Fitting a nanobody to a bacterial nucleotidyl transferase domain

A tryptophan on a helix is the most distinctive residue of this site, which also takes in a neighbouring beta strand, a pair of aspartates and a patch of leucines. The target is a polymerase nucleotidyl transferase domain-containing protein from unclassified Planctomycetota, and the sequence shown may be just one domain of it. Every structure and every verdict on binding here is computed, and none is measured.

Target: MPVRSTGSADMQMSAEEHDALSRVAQALRDRFGAKEVILYGSAARGQLDEESDIDLLVVLPRMDWEIQKQIIGVCFEAQLVCGRVFSATCFTTQEMASSPLRSSPLVLAARREGQDL

Starting nanobody: QVQLVESGGSLVQPGGSLRLSCAASGRTFSTNLMGWFRQAPGKEREFVAAILLSIGRTNYADSAKGRFTLSRDNTKNTVYLQMNSLKPDDTAVYYCAATTHVTTYLYEELVKYWGQGTQVTVSS

The two are predicted to dock like this:
């Protein structure tokens, strides 16, 4: 453990992290038809530190086992490139239209503070 | 349908160690994350640790970091929580939890399957 951490002095994403985020967002939209890709959490608030994840809420038209595996893979590849963990949580458009999950604390926070990419 | 069965809860002295197990059975192939929550009397249930089964990545609550280690045995569909340096504040019912939702963090609102819980008591 560092005696005193100054790792929070850089509250913004690095160029490498921005590039990786852009690639993840593009892949989600192009490969899986994502309708929303919302950056939220500490990155969206400008409070990213060394231990923070890049948090994404993703809305897409359908979900199945193969899509799930591929999305996890996209996030993992981004981590390999830039060293930052990407934390994605995915909902379908139908869930956002009619499921109680659309009003969960997670979804409400992401919509309140998030940035659609 | 997934059933989760916890075991290993016990009475231990402060500074002691305990290993919890959670065995999953049933249609476990779609399970994305498994992990642990705990609830002390009169308190809200809180996240402890989880493992993303596809890649083996673990996440820990701040209260668990450095003291607890989550691991898995895929051949038995079992996860283990090794708890070291136990403190009275760790006294709680520990619940195994699992989700099939596509997420990389085990949010309580996304938990689909809960175990019945196992009591851990840290007292002299």
């Amino acid at each position: 453990m560092p005696v005193r951490s100054t790792g929070s002095a850089d509250m913004q994403m690095s160029a490498e992290e921005h590039d990786a985020l852009s690639r993840v967002a593009q892949a989600l939209r192009d490969r899986f038809g994502a309708k929303e890709v919302i950056l939220y959490g500490s990155a969206a608030r400008g409070q990213l530190d060394e231990e923070s994840d890049i948090d994404l809420l993703v809305v897409l038209p359908r979900m199945d086992w193969e899509i799930q595996k591929q999305i996890i893979g996209v996030c993992f590849e981004a981590q390999l490139v830039c060293g930052r963990v990407f934390s994605a949580t995915c909902f379908t458009t139908q869930e956002m239209a009619s499921s109680p999950l659309r009003s969960s604390p997670l979804v409400l926070a992401a919509r309140r503070e998030g940035q659609d990419l | 349908q997934v059933q989760l069965v916890e075991s290993g809860g016990s009475l231990v002295q402060p500074g002691g160690s305990l290993r919890l197990s959670c065995a999953a059975s049933g249609r476990t192939f779609s399970t994305n994350l498994m992990g642990w929550f705990r609830q002390a009397p009169g308190k809200e249930r809180e996240f402890v640790a989880a493992i993303l089964l596809s890649i083996g990545r673990t996440n820990y609550a701040d209260s668990a970091k450095g003291r607890f280690t989550l691991s898995r045995d895929n051949t038995k569909n079992t996860v283990y929580l090794q708890m070291n340096s136990l403190k009275p504040d760790d006294t709680a019912v520990y619940y195994c939890a699992a989700t099939t939702h596509v997420t990389t963090y085990l949010y309580e609102e996304l938990v689909k399957y809960w175990g019945q819980g196992t009591q851990v008591t840290v007292s002299s």

Numbering runs sequentially along each chain, with no antibody scheme. At the start, the binder's CDR3 lies along the target's strand from Ser87 to Phe91, pairing backbone to backbone, and reaches on to the target's Tyr40, Leu101 and Leu106. Each step edits the parent, meaning the best design so far, and is judged against it.

What does S54Q do in CDR2? Result: predicted binding is about the same. The binder's Ser54 only grazes the target's Ile72. Glutamine reaches further, resting against Lys69 and Ile72 and hydrogen bonding to the Lys69 backbone, but the extra contact brings no clear gain. The parent keeps serine.

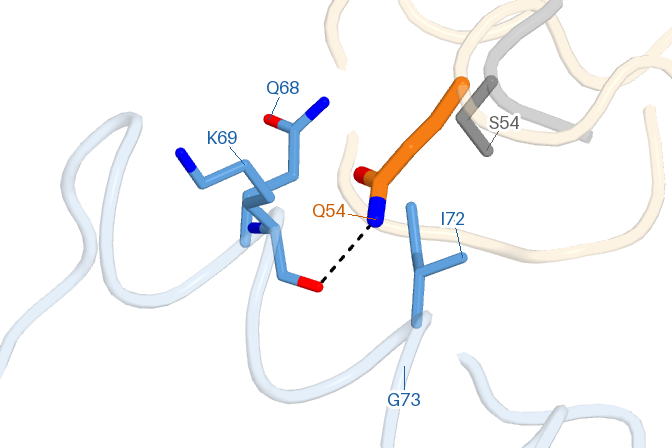
S54Q beside the target's Gln68, Lys69, Ile72 and Gly73, with the old side chain gray, the new one orange and target residues blue. Throughout, dashed lines are the polar contacts of just the one model drawn; the text goes by what most predictions agree on, which may be fewer bonds.

How does Y105K fare in CDR3? Result: the modelled interaction gets stronger. The binder's Tyr105 hardly meets the target's Ser87. Lysine lies against Ser87 and Asp53 and forms salt bridges with Asp53 and Asp55. A positive charge beside these acids probably explains the gain, which comes even though the binder's Ile55 leaves the target's Phe76. This design becomes the parent.

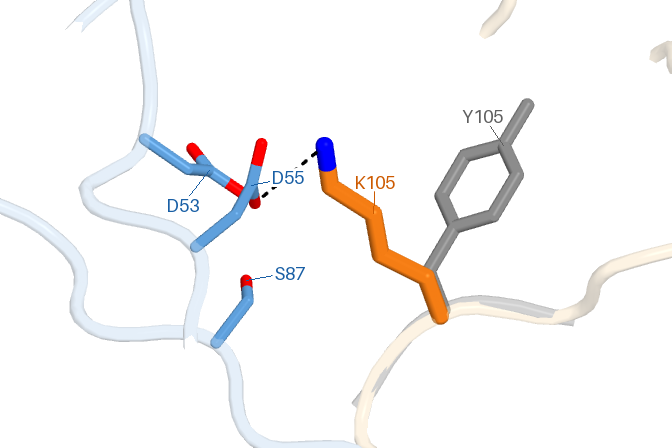
Y105K with the target's Asp53, Asp55 and Ser87.

What happens with Y107R, a little further along CDR3? Result: predicted binding is much weaker. The binder's Tyr107 hydrogen bonds to the target's Tyr40 and leans on Leu106. Arginine keeps the leucine contact but loses the hydrogen bond. A flexible, charged chain seems a poor substitute for a ring that holds its hydroxyl in place, and the edit is dropped.

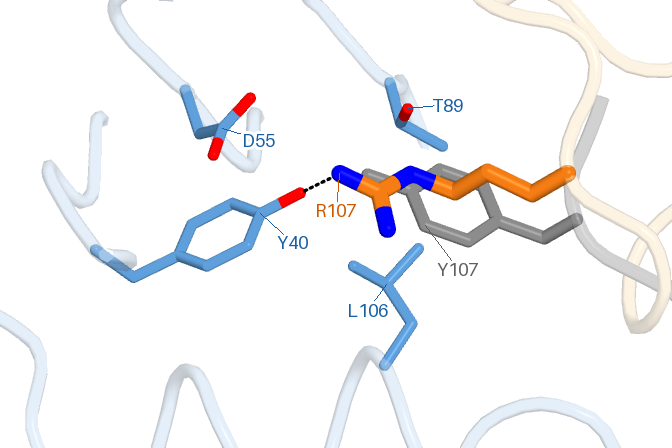
Y107R with the target's Tyr40, Asp55, Thr89 and Leu106.

What about T103N, where CDR3 runs along the target's strand? Result: the design is less likely to bind, by the model. The binder's Thr103 touches the target's Thr89 and hydrogen bonds to it. Asparagine keeps only the touch, and the backbone bond to the target's Ala88 shifts from binder position 104 to 103. Despite new contacts elsewhere, the binder also loses hydrogen bonds to the target's Gln68 and Cys90 backbone, suggesting a disturbed fit. Threonine stays.

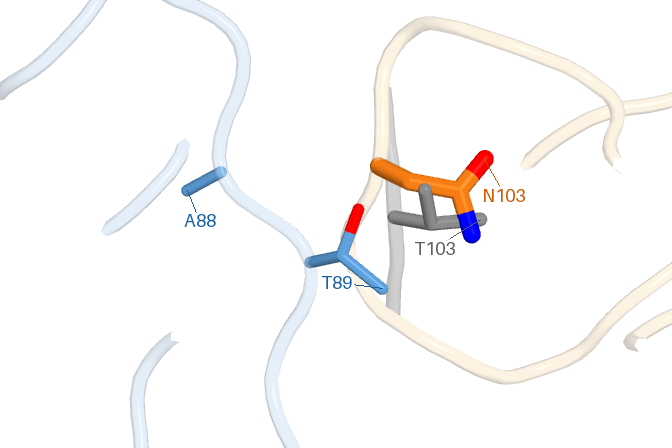
T103N with the target's Ala88 and Thr89.

How does the model respond to L110K, late in CDR3? Result: the modelled interaction gets far weaker. The binder's Leu110 sits against the target's Phe91 and Leu101. With lysine the model cannot settle on a reliable placement of the binder, so there are no new contacts to interpret. Putting a charge on this greasy patch is plausibly the cost, and leucine is retained.

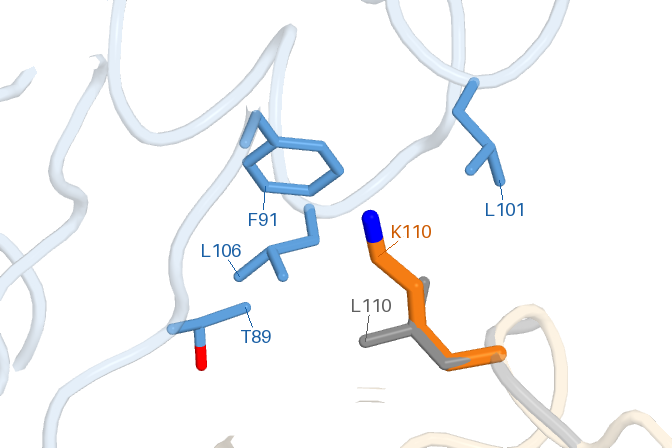
L110K, laid onto the parent's pose, with the target's Thr89, Phe91, Leu101 and Leu106.

What comes of L52Y in CDR2? Result: by the model, the design is much less likely to bind. The binder's Leu52 rests on the target's Ile72, and so does tyrosine. The contacts do not explain the drop, though the larger ring may crowd its surroundings. The parent is unchanged.

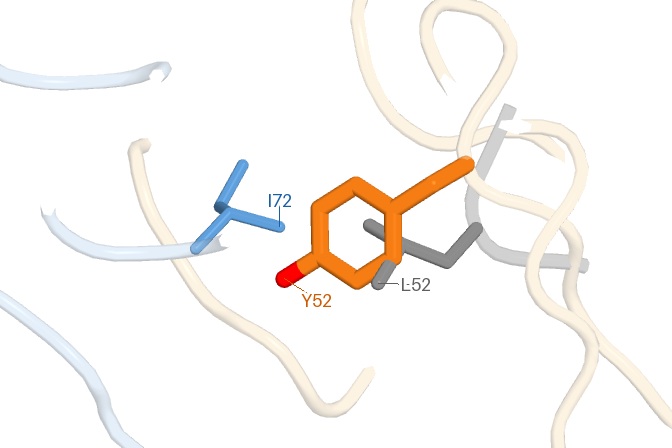
L52Y with the target's Ile72.

What does T104W do in the middle of CDR3? Result: predicted binding is stronger. The binder's Thr104 hydrogen bonds to the target's Ser87 and the Ala88 backbone. Tryptophan trades those bonds for broad contact with Ile72 and Cys75 on the helix and Ser87 and Ala88 on the strand. Covering the largely nonpolar surface between helix and strand probably outweighs the loss. Elsewhere, the binder's Arg57 meets the target's Val85, the binder's His101 swaps the target's Cys90 backbone for Glu95, and the binder's Asn32 lets go of the target's Gln68. The edit is carried forward.

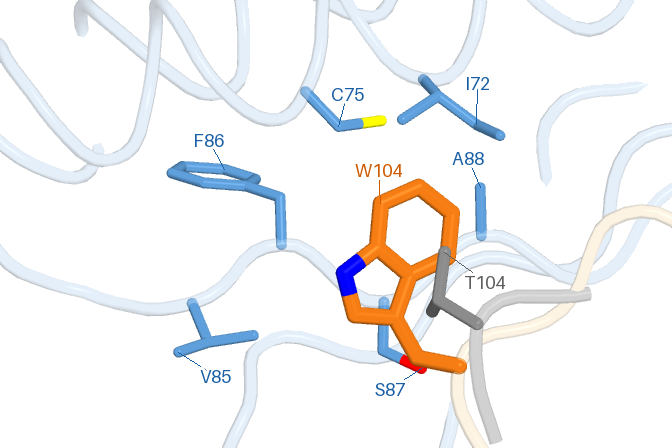
T104W with the target's Ile72, Cys75, Val85, Phe86, Ser87 and Ala88.

Where does H101N, early in CDR3, leave the design? Result: the modelled interaction weakens sharply. The binder's His101 lies against the target's Phe91 and Glu95 and hydrogen bonds to the glutamate. Asparagine offers only a hydrogen bond to the Cys90 backbone. The flat ring seems to supply contact that a small amide cannot, so histidine remains.

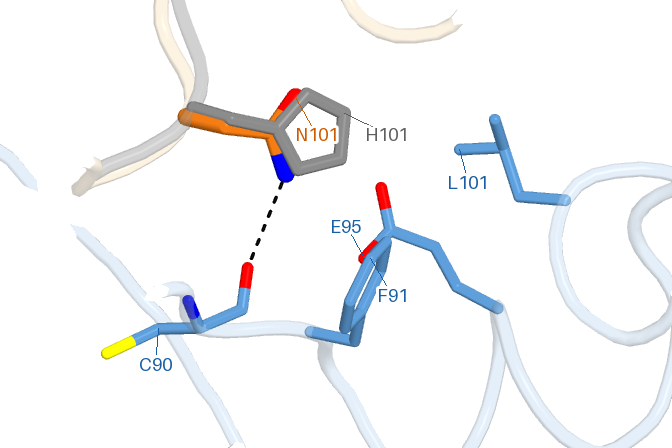
H101N with the target's Cys90, Phe91, Glu95 and Leu101.

And T100W, next door in CDR3? Result: predicted binding is weaker. The binder's Thr100 just brushes the target's Gln68, and tryptophan does no more than brush Gln68 and Glu95. Its bulk finds no real surface to cover, although the contacts do not show why it does harm. The edit is set aside.

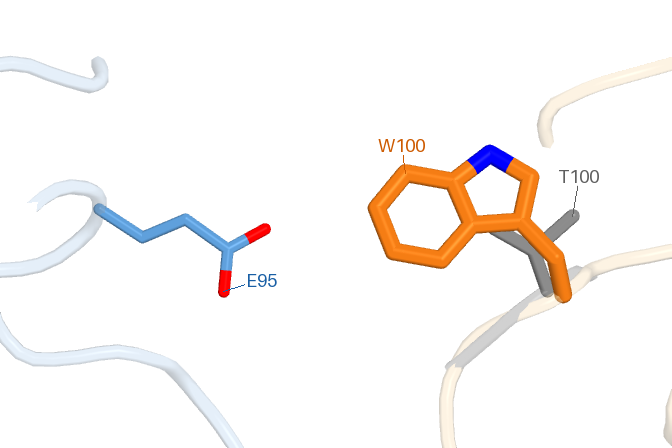
T100W with the target's Glu95.

What difference does S54I make in CDR2? Result: the design is about as likely to bind as the parent, by the model. Where the binder's serine skims the target's Ile72, isoleucine settles against Trp65, Lys69 and Ile72. As with glutamine, more contact with this helix earns nothing clear, and serine stays.

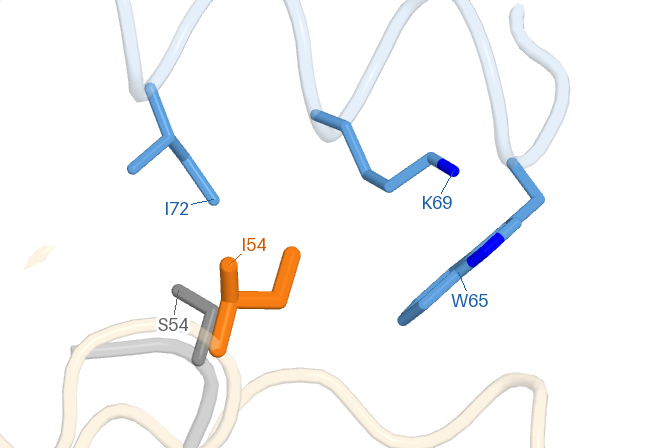
S54I with the target's Trp65, Lys69 and Ile72.

How does T103N behave now that the binder carries Trp104? Result: predicted binding is far weaker. Asparagine again loses the hydrogen bond to the target's Thr89 and makes a backbone bond with Ala88. The binder's Trp104 slips off the target's Ile72 and Ala88 toward Val85, and a new salt bridge from the binder's Lys65 to the target's Glu51 does not make up the difference. Position 103 appears to help align its neighbours on the strand. The parent keeps threonine.

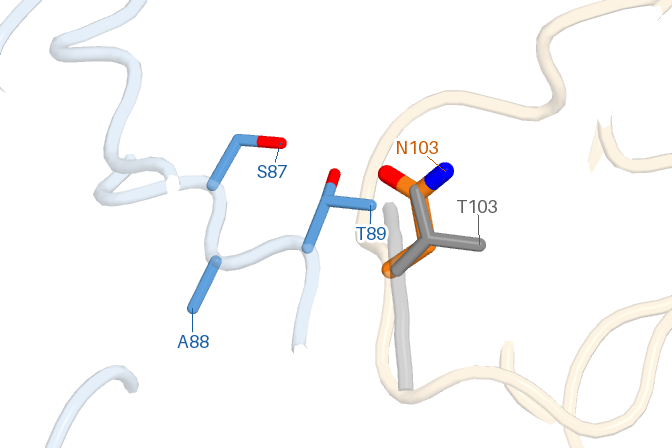
T103N with the target's Ser87, Ala88 and Thr89.

What is the effect of F29D in CDR1? Result: the modelled interaction is essentially unchanged. The binder's Phe29 rests against the target's Trp65, while aspartate finds no consistent partner. That aromatic contact seems dispensable, but with nothing gained the parent stands.

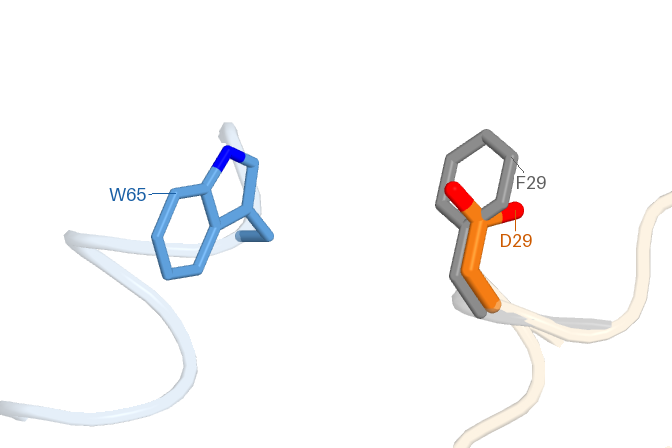
F29D with the target's Trp65.

What do V102F and T103S do together in CDR3? Result: the design is more likely to bind, by the model. The binder's Val102 contacts the target's Met63, Gln68 and Cys90. Phenylalanine keeps the backbone bond with Cys90 and spreads across Met63, Asp64, Trp65 and Gln68. The binder's Ser103, like threonine, touches the target's Thr89 and hydrogen bonds to it. The binder's Asn32 also gains the target's Trp65 and Gln68, and the binder's Ile55 meets the target's Ile72, while contacts with the target's Val85 and Glu95 go. The wider ring is a plausible help, but neither edit is tried alone, so neither can take the credit. Both enter the parent.

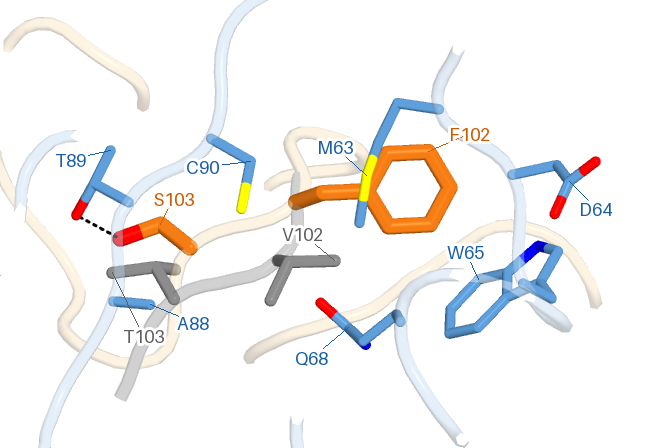
V102F and T103S with the target's Met63, Asp64, Trp65, Gln68, Ala88, Thr89 and Cys90.

How does Y107L play out in CDR3? Result: predicted binding is weaker by a wide margin. Like arginine, leucine keeps contact with the target's Leu106 but loses the bond to Tyr40. The binder's Glu109 also releases the target's Ser104, and the binder's Trp104 loses a hydrogen bond that it makes to the target's Gln68 in the parent. Both replacements suggest that touching the leucine is not enough without tyrosine's ring and hydroxyl. Tyrosine stays.

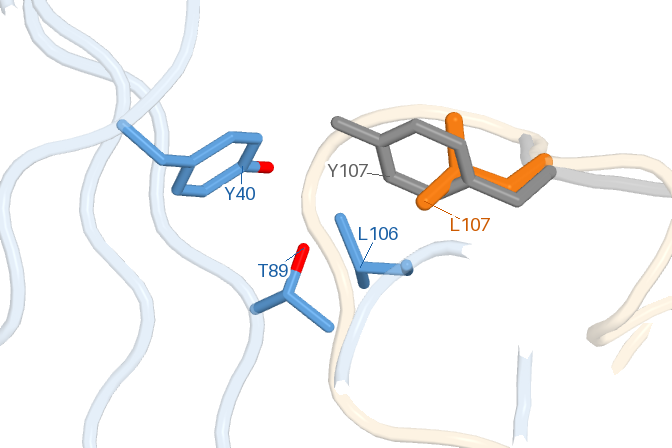
Y107L with the target's Tyr40, Thr89 and Leu106.

What follows from N32I in CDR1? Result: the design becomes far less likely to bind, by the model. The binder's Asn32 touches the target's Trp65 and hydrogen bonds to Gln68, whereas isoleucine can only do the first. The binder's Trp104 loses its own bond to that glutamine, and the binder's Arg57 moves from the target's Phe86 and Ser87 to Gln79. The amide may steady a wider polar network, and it is kept.

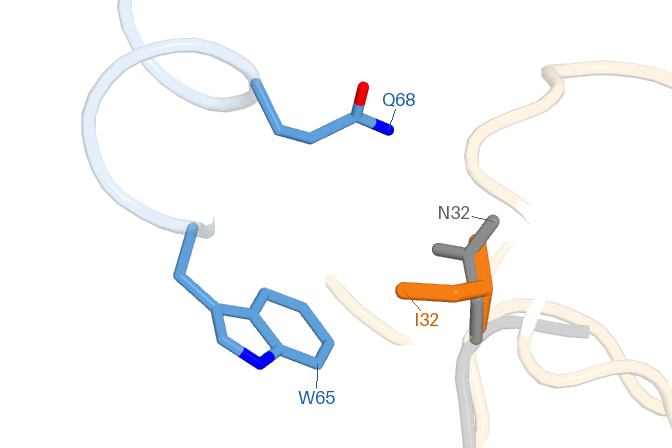
N32I with the target's Trp65 and Gln68.

What does R57N change in CDR2? Result: the modelled interaction is much weaker. In this parent, the binder's Arg57 hydrogen bonds to the target's Ser87 and Phe86 backbone. Asparagine, probably too short to reach, makes no lasting contact. The target's Gln68 also loses its bonds to the binder's Asn32 and Trp104, and that tryptophan comes away from the target's Ile71. The edit is discarded.

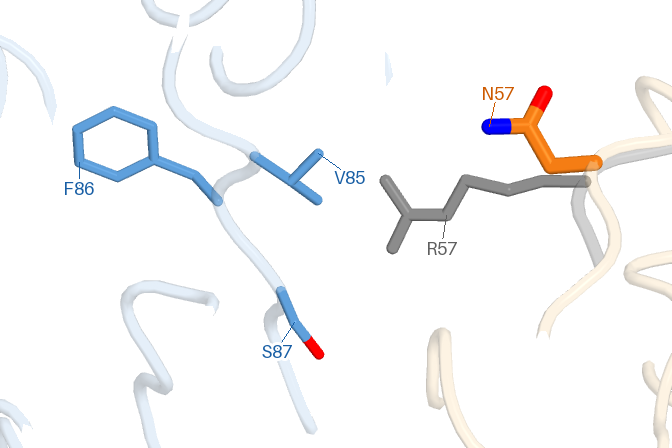
R57N with the target's Val85, Phe86 and Ser87.

And R57P at the same position? Result: predicted binding is far weaker here too. Proline has no hydrogen bond donor and loses arginine's hold on the target's strand. The binder's Trp104 again parts from the target's Gln68 and Ile71, and the binder's Lys105 from the target's Ser87. Together, these variants suggest that arginine's long reach helps seat CDR3. The parent keeps it.

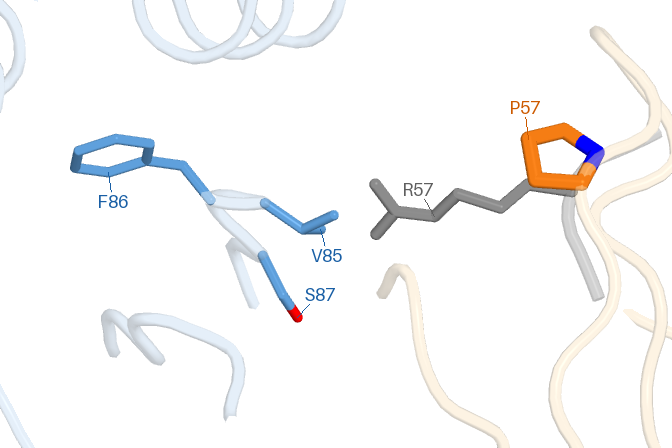
R57P with the target's Val85, Phe86 and Ser87.

What does S54R bring to CDR2? Result: the modelled interaction gets much weaker. The binder's Ser54 lightly touches the target's Gln68 and Ile72. Arginine lies against Trp65 instead, and the binder's Trp104 loses its bond to the target's Gln68. Since glutamine and isoleucine are tolerated in earlier parents, the trouble may be arginine's greater length or its charge near the target's Lys69. Serine remains.

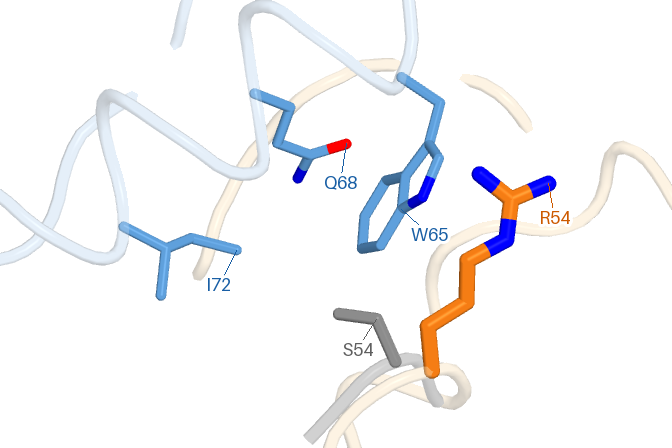
S54R with the target's Trp65, Gln68 and Ile72.

The best design overall carries V102F, T103S, T104W and Y105K, all in CDR3. Its predicted binding is far stronger than that of the starting nanobody, and the model is confident of the interface.

Final nanobody: QVQLVESGGSLVQPGGSLRLSCAASGRTFSTNLMGWFRQAPGKEREFVAAILLSIGRTNYADSAKGRFTLSRDNTKNTVYLQMNSLKPDDTAVYYCAATTHFSWKLYEELVKYWGQGTQVTVSS

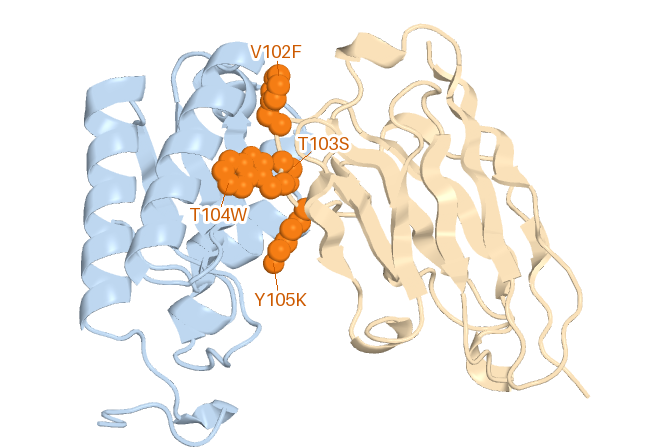
The final complex, with the target pale blue, the binder pale orange and side chains that differ from the start as orange spheres.

For this target, the predictions favor a CDR3 that pairs its backbone with the target's Ala88 and Cys90 and matches its side chains to the surfaces on either side. Binder position 104 suits tryptophan, spanning the strand and the target's Ile71, Ile72 and Cys75. Position 105 suits lysine, facing the target's Asp53 and Asp55. Phenylalanine at 102, reaching the target's Trp65, is favored in combination with serine at 103, where a small hydroxyl side chain can bond to the target's Thr89.

Around that core, the predictions favor keeping the binder's His101 against the target's Phe91, Tyr107 bonded to the target's Tyr40, and Leu110 on the target's Leu101. They also favor the binder's Asn32 for the target's Gln68, and its Arg57 for the target's Phe86 and Ser87. They count against shortening that arginine, replacing the ring at 101 or 107, or putting asparagine at 103, isoleucine at 32 or lysine at 110. Large side chains at binder positions 52 and 100, and arginine at 54, are also disfavored: in these models, size pays only where the target offers a surface to match it.